# Side-chain swaps in a minibinder against a YgiT-type zinc finger protein

An arginine projects from a helix of the target, a YgiT-type zinc finger domain-containing protein, offering both a charged tip and a long, partly nonpolar stem. The rest of the site spreads over helix, strand and loop residues.

Target sequence: MRCVICGSPDIEHKEVEEEIKVGNDIVIVPAKVKVCMNCGERYYDRETMKMLEEVEDKIEKKQLKFELMGKVLKVAGGDVKIKA

Starting minibinder, 94 residues: SEKLNKAAVNDMLALLKEFIKTAKTMKDLERAIEKALKIVKKKHKNIYEVLQIIRENSIAVVLAFPDPRTGGFISYVFDIWLEGGKYYVKGHKN

The predicted pose of the binder on its target:
Amino acid sequence: MRCVICGSPDIEHKEVEEEIKVGNDIVIVPAKVKVCMNCGERYYDRETMKMLEEVEDKIEKKQLKFELMGKVLKVAGGDVKIKA
Amino acid sequence: SEKLNKAAVNDMLALLKEFIKTAKTMKDLERAIEKALKIVKKKHKNIYEVLQIIRENSIAVVLAFPDPRTGGFISYVFDIWLEGGKYYVKGHKN
């Protein structure tokens, strides 16, 4: 198969980190997907789609345990001068 | 054969057009696609692989068929996108 976006034949199976935003949190889910090595487009098979749906449902129902990986931080106003 | 591939493609397009009419969210769209895929894959045994590309307001569904002449694949793409509060679909050969 050639990539639908760029036409490259270089598509490989890779484990990637899927990010699911939950309020102010980001949940990282490892998934195996096909990736175009030329343009980076990700392709999801039916099994991976179903797994991600089940993970999202469990997150909403608070049925998963997490390992903390870091913090999401916002730059405080007033002390930071941001140039346009 | 190409005739068998086109039969599967035409069925998929018709099912997508019907099932996306009531979709209001991207989750509804994903469910409509899965519903169509269940019917098409049960009826058509010549589909090698199904893949999806998911964006914020659109999904591309890819059906891959074996091409015994080249040892590769022939792919068809169904682009589904949101426009004016409704989802639309268009099919093309990759």

Every structure and every effect on binding described here is computed, not measured. Each mutant carries one swap in the binder and is compared with the reference, meaning the best design up to that point.

## 1. Q52V

Is Q52V predicted to strengthen or weaken binding? It is predicted to weaken it greatly, so the starting design remains the reference. Gln52, on the binder's first strand, forms a backbone-to-backbone hydrogen bond with target Tyr44 and rests against target Met49. With valine, the binder cannot be placed reliably on the target. Valine has the same backbone groups, so the fault may lie in how its short, branched side chain fits.

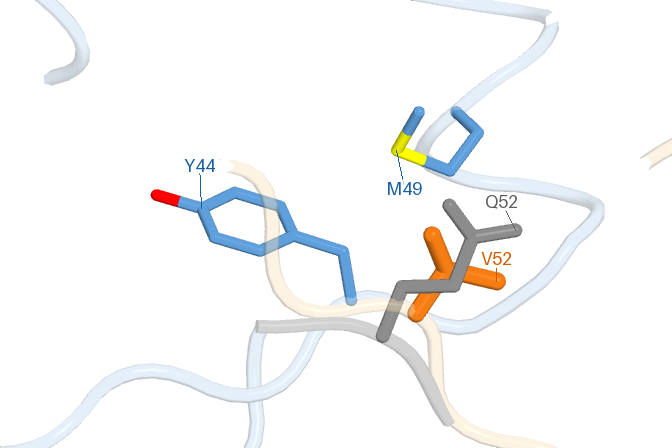
Q52V laid onto the reference pose, with the old side chain in gray, the new one in orange, and target Tyr44 and Met49 in blue. Each close-up shows one of several predicted models, with close polar atoms joined by dashes; the text follows the consensus of the predictions, so the two can differ.

## 2. A64Y

Does A64Y leave predicted binding increased, decreased or unchanged? Greatly increased, and this mutant becomes the reference. Ala64, on the binder's second strand, has no lasting contact with the target. Tyrosine reaches target Met1 and hydrogen-bonds to the backbone of target Arg2, apparently anchoring the start of that chain.

Binder Tyr48 and Glu49 also meet Met1, and binder Arg31 gains a salt bridge with target Glu53. In exchange, binder Leu51 leaves Met1 and binder Asn94 gives up its hydrogen bond to Arg2.

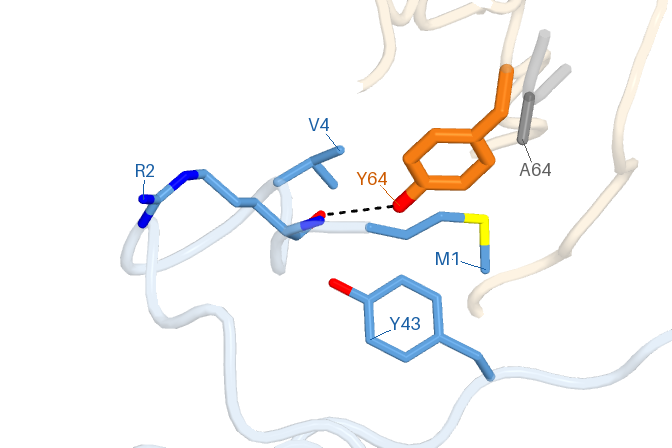
A64Y beside target Met1, Arg2, Val4 and Tyr43.

## 3. K41L

Is K41L expected to make a better, worse or equivalent binder? A better one, and the swap is carried forward. Lys41, on the binder's second helix, lies against target Arg46, bringing two positive charges together. Leucine keeps the contact without the charge, which probably relieves repulsion.

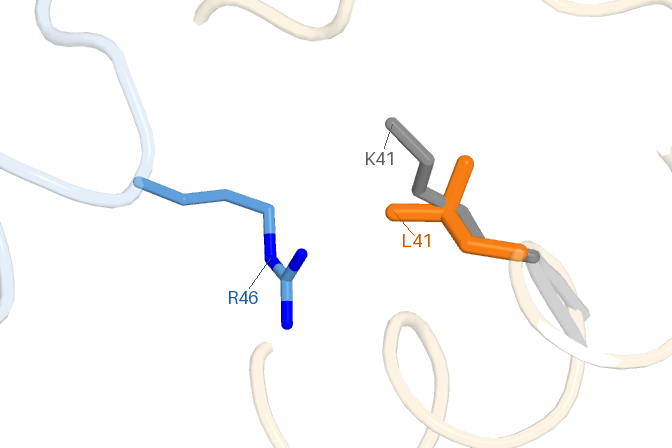
K41L next to target Arg46.

## 4. L51F

Does L51F sacrifice predicted binding strength? Yes, a great deal, and leucine stays. Leu51, on the binder's first strand, sits against target Lys34, Tyr43 and Asp45. Phenylalanine keeps those neighbors and adds target Met1, but binder Tyr48, Glu49 and Phe73 all lose touch with that methionine. The larger ring seems to disrupt the cluster around it.

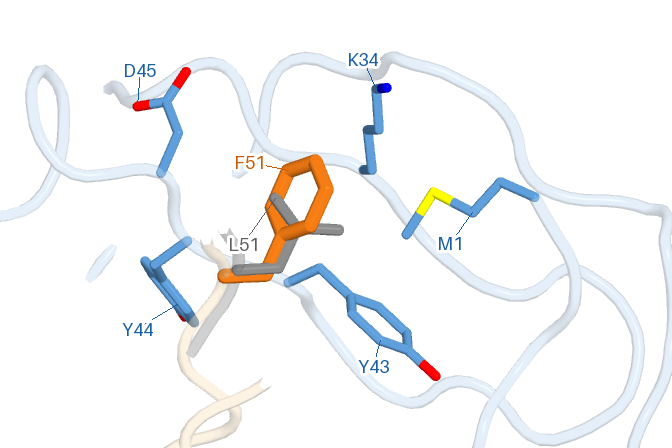
L51F among target Met1, Lys34, Tyr43, Tyr44 and Asp45.

## 5. V50R

Should V50R be expected to strengthen or weaken binding? Predicted binding is far weaker, so the reference stands. Val50, on the binder's first strand, only grazes target Tyr44, Asp45 and Arg46. The mutant yields no dependable bound arrangement. A long, positive side chain near Arg46 could cause both crowding and repulsion.

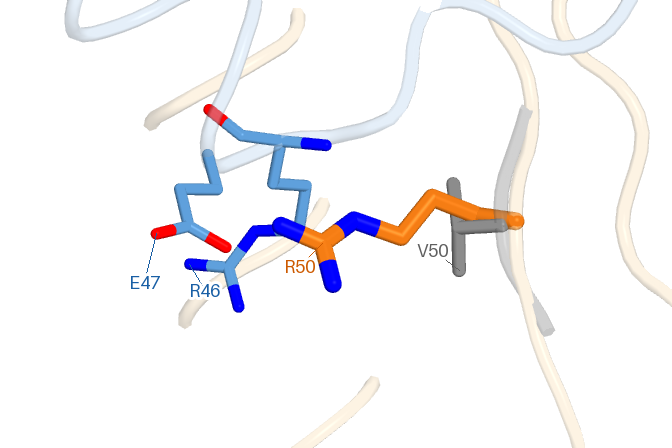
V50R laid onto the reference pose, near target Arg46 and Glu47.

## 6. F73I

Does computed binding rise, fall or hold steady with F73I? It falls sharply, and the swap is dropped. Phe73, on the binder's third strand, touches target Met1, as does isoleucine. However, binder Tyr48 and Glu49 lose Met1, and binder Leu51 loses target Lys34. The flat ring may support the surrounding packing in a way that a branched side chain cannot.

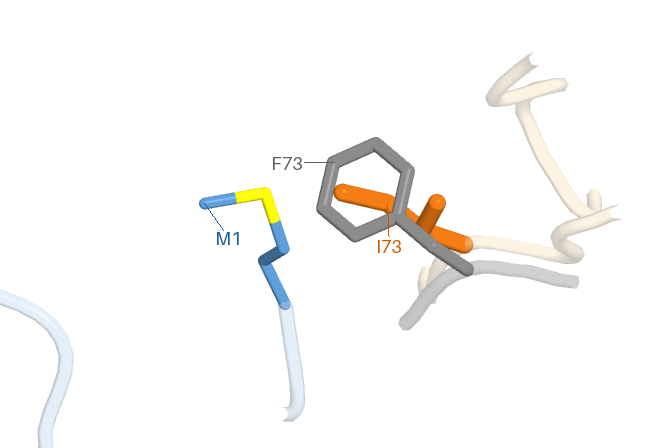
F73I beside target Met1.

## 7. E30H

How does E30H rate in the prediction: better, worse or equivalent? About equivalent, so the reference is unchanged. Glu30, on the binder's second helix, leans on target Met49, and histidine does the same. Binder Gln52 slips away from Met49 at no evident net cost.

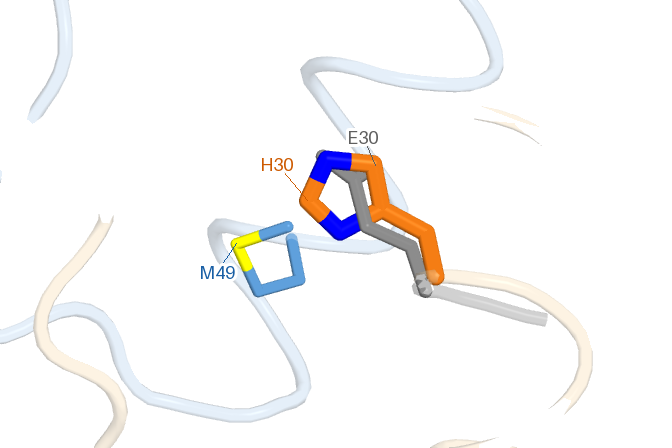
E30H alongside target Met49.

## 8. V62P

Does V62P give up modelled binding strength? Yes, by a wide margin, and valine is retained. Val62, on the binder's second strand, makes a nonpolar contact with target Val4, whereas the mutant has no trustworthy placement. Proline lacks a backbone amide hydrogen and restricts the chain's geometry, so it likely distorts the strand.

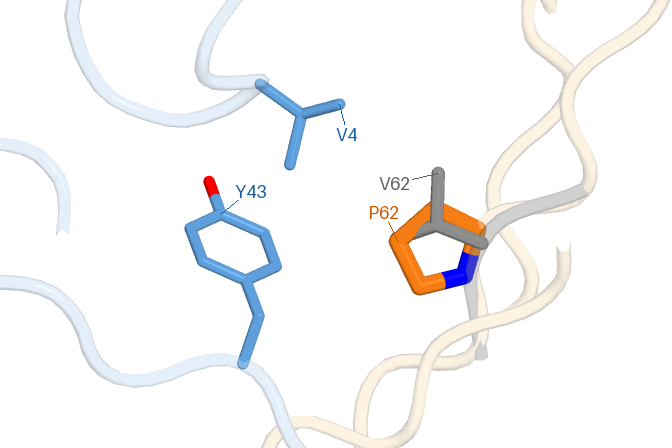
V62P laid onto the reference pose, near target Val4 and Tyr43.

## 9. N94W

Is N94W predicted to tighten or loosen binding? Neither; it stays about the same, and the swap is not kept. Asn94, the binder's last residue, touches target Val4. Tryptophan also reaches target Gly7, while binder Arg31 loses a salt bridge with target Asp57. Extra contact may be worth little at a potentially mobile chain end.

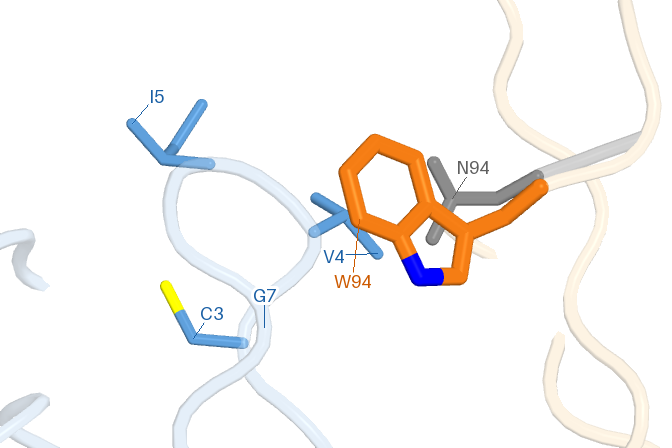
N94W by target Cys3, Val4, Ile5 and Gly7.

## 10. Y64F

Is predicted binding increased, decreased or unchanged by Y64F? Decreased, so the binder keeps Tyr64. Phenylalanine still meets target Met1 but lacks the hydroxyl, and the hydrogen bond to the backbone of target Arg2 disappears. Binder Tyr48 and Glu49 lose Met1, while binder Leu51 trades target Lys34 for it. This suggests that the hydroxyl supplies part of tyrosine's advantage.

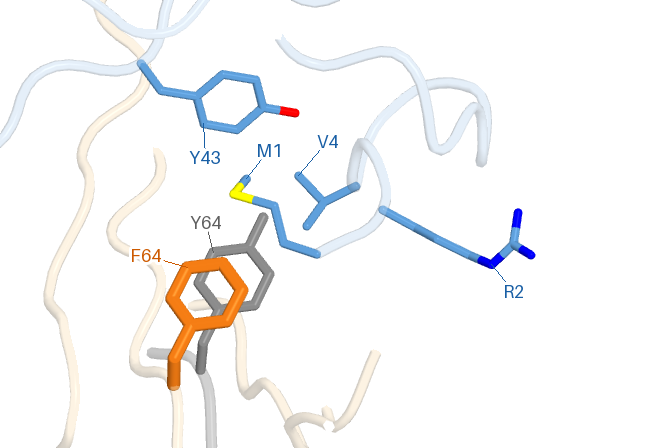
Y64F with target Met1, Arg2, Val4 and Tyr43.

## 11. L37I

Is the L37I mutant modelled as a better, worse or equivalent binder? Roughly equivalent, and leucine remains. On the binder's second helix, either side chain lies against target Arg46, as might be expected of nonpolar isomers. Binder Arg31, Glu49 and Leu51 lose contacts with target Asp57, Met1 and Lys34, respectively, yet the outcome does not reflect those losses.

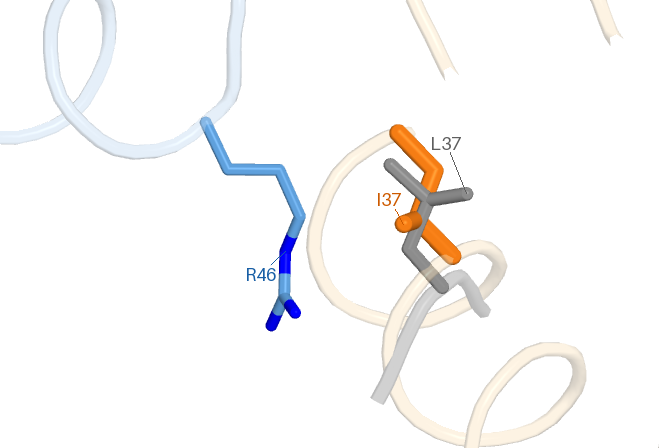
L37I next to target Arg46.

## 12. E30K

Does E30K cost predicted binding strength? No, strength improves, and this mutant becomes the reference. Binder Lys30 rests on target Met49 just as glutamate does, and binder Arg31 gains packing against target Glu53. The nearby target helix carries Glu53, Glu56 and Asp57, so a positive charge plausibly suits it. That would also explain why histidine, which is mostly neutral, brings no clear gain.

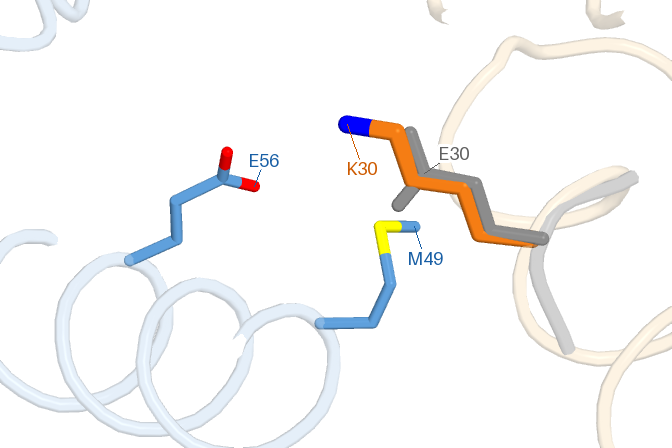
E30K near target Met49 and Glu56.

## 13. S75A

Does the prediction have S75A strengthening or weakening binding? Neither to any clear degree, so serine stays. Ser75, on the binder's third strand, only brushes target Val4, and so does alanine. This hydroxyl appears to add little to the interface.

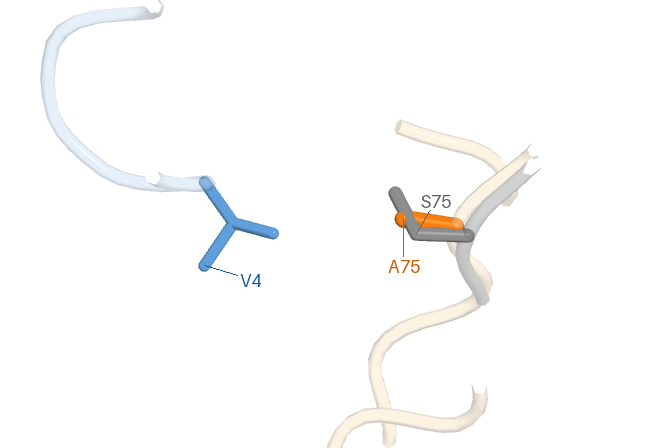
S75A beside target Val4.

## 14. R55N

Does R55N raise, lower or preserve computed binding? It lowers it greatly, and the swap is discarded. Arg55, in the loop after the binder's first strand, forms a salt bridge with target Glu41. Shorter, uncharged asparagine finds no stable partner on the target, which is probably the main loss. Binder Arg31 also stops packing against target Glu53, and binder Leu51 replaces Tyr48 and Glu49 at target Met1.

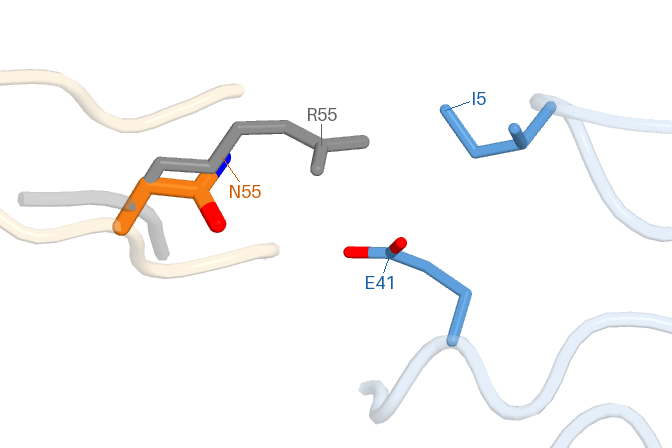
R55N with target Ile5 and Glu41.

## 15. I54V

Is I54V predicted to be better, worse or equivalent? About equivalent, and the reference keeps isoleucine. Ile54, on the binder's first strand, touches target Tyr44 and Met49. Valine, one carbon smaller, retains only Met49, so this position's contact with Tyr44 seems dispensable.

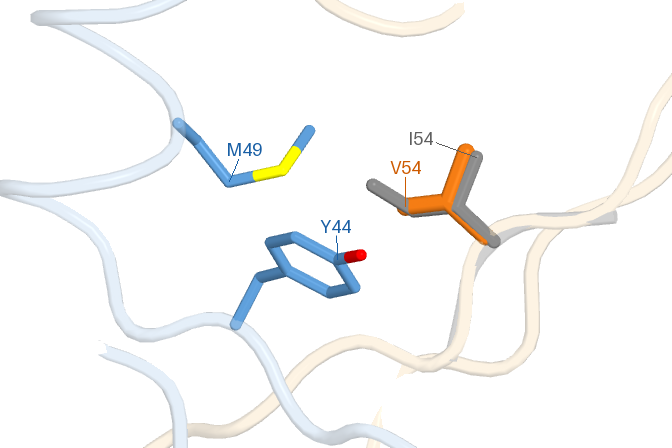
I54V alongside target Tyr44 and Met49.

## 16. I54W

Is modelled binding strength sacrificed with I54W? Yes, heavily, and the binder again keeps Ile54. Tryptophan preserves the contacts with target Tyr44 and Met49 and adds target Leu52, while binder Glu49 comes close to the similarly negative target Asp45. Since the smaller valine is tolerated, the likely problem is bulk that shifts the fit.

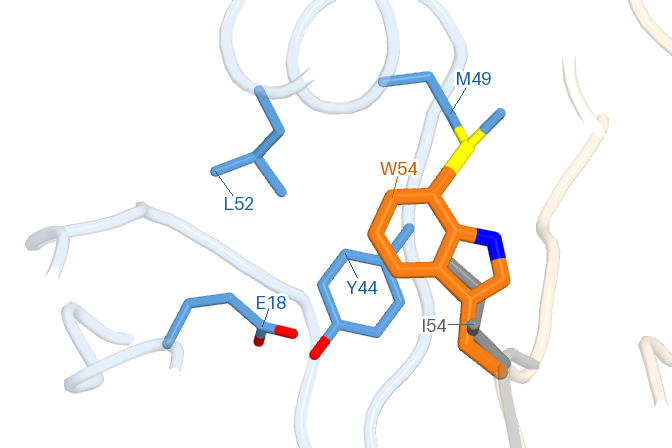
I54W among target Glu18, Tyr44, Met49 and Leu52.

## 17. E34W

Is E34W expected to strengthen or weaken binding? It is expected to weaken it severely, so glutamate stays. Glu34, on the binder's second helix, forms a salt bridge with target Arg46. Tryptophan lies against target Lys50 instead, and binder Arg31 loses both its packing and its salt bridge with target Glu53. The new contact appears to be a poor substitute for those charge pairs.

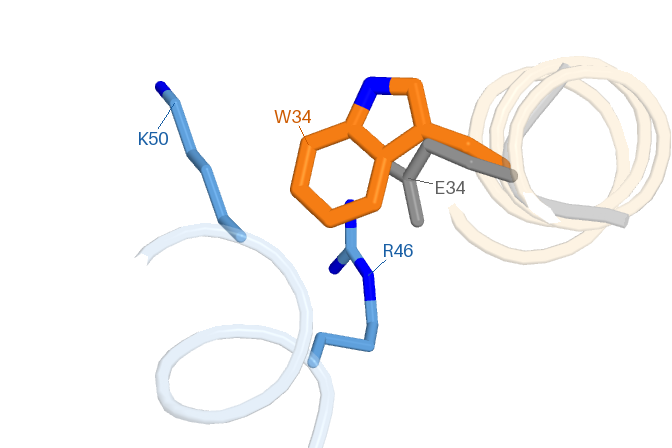
E34W near target Arg46 and Lys50.

## Which design ranks highest?

The best design is mutant 12, which carries E30K+K41L+A64Y and is predicted to bind far better than the start, with a confidently modelled interface.

Final sequence: SEKLNKAAVNDMLALLKEFIKTAKTMKDLKRAIEKALKIVLKKHKNIYEVLQIIRENSIAVVLYFPDPRTGGFISYVFDIWLEGGKYYVKGHKN

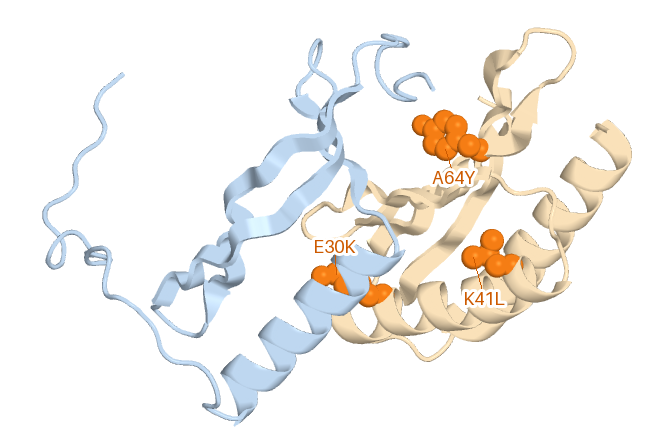
The final complex, with the target in pale blue, the binder in pale orange, and side chains that differ from the start as orange spheres.

## What does this target want from a binder?

The predictions favor a binder strand that pairs with target Tyr44 through the backbone of Gln52. Around it they favor moderately sized aliphatic side chains, as in binder Leu51, Ile53 and isoleucine or valine at 54, followed by Arg55 to meet target Glu41. At the start of the target chain, they favor binder Tyr64 and Phe73 against target Met1, with the tyrosine hydroxyl available to the backbone of target Arg2 and binder Val62 against target Val4.

Along the target helix, the predictions favor matched charges. Target Arg46 is best served by acidic Glu34 and nonpolar residues at binder positions 37 and 41, while the acidic stretch beyond it faces binder Lys27, Lys30 and Arg31.

The predictions disfavor large rings at binder positions 34, 51 and 54, positive charge at 41 or 50, valine at 52 and proline at 62. Touching more of the target is not enough by itself: the favored side chains suit the local charge and shape while supporting their neighbors' contacts.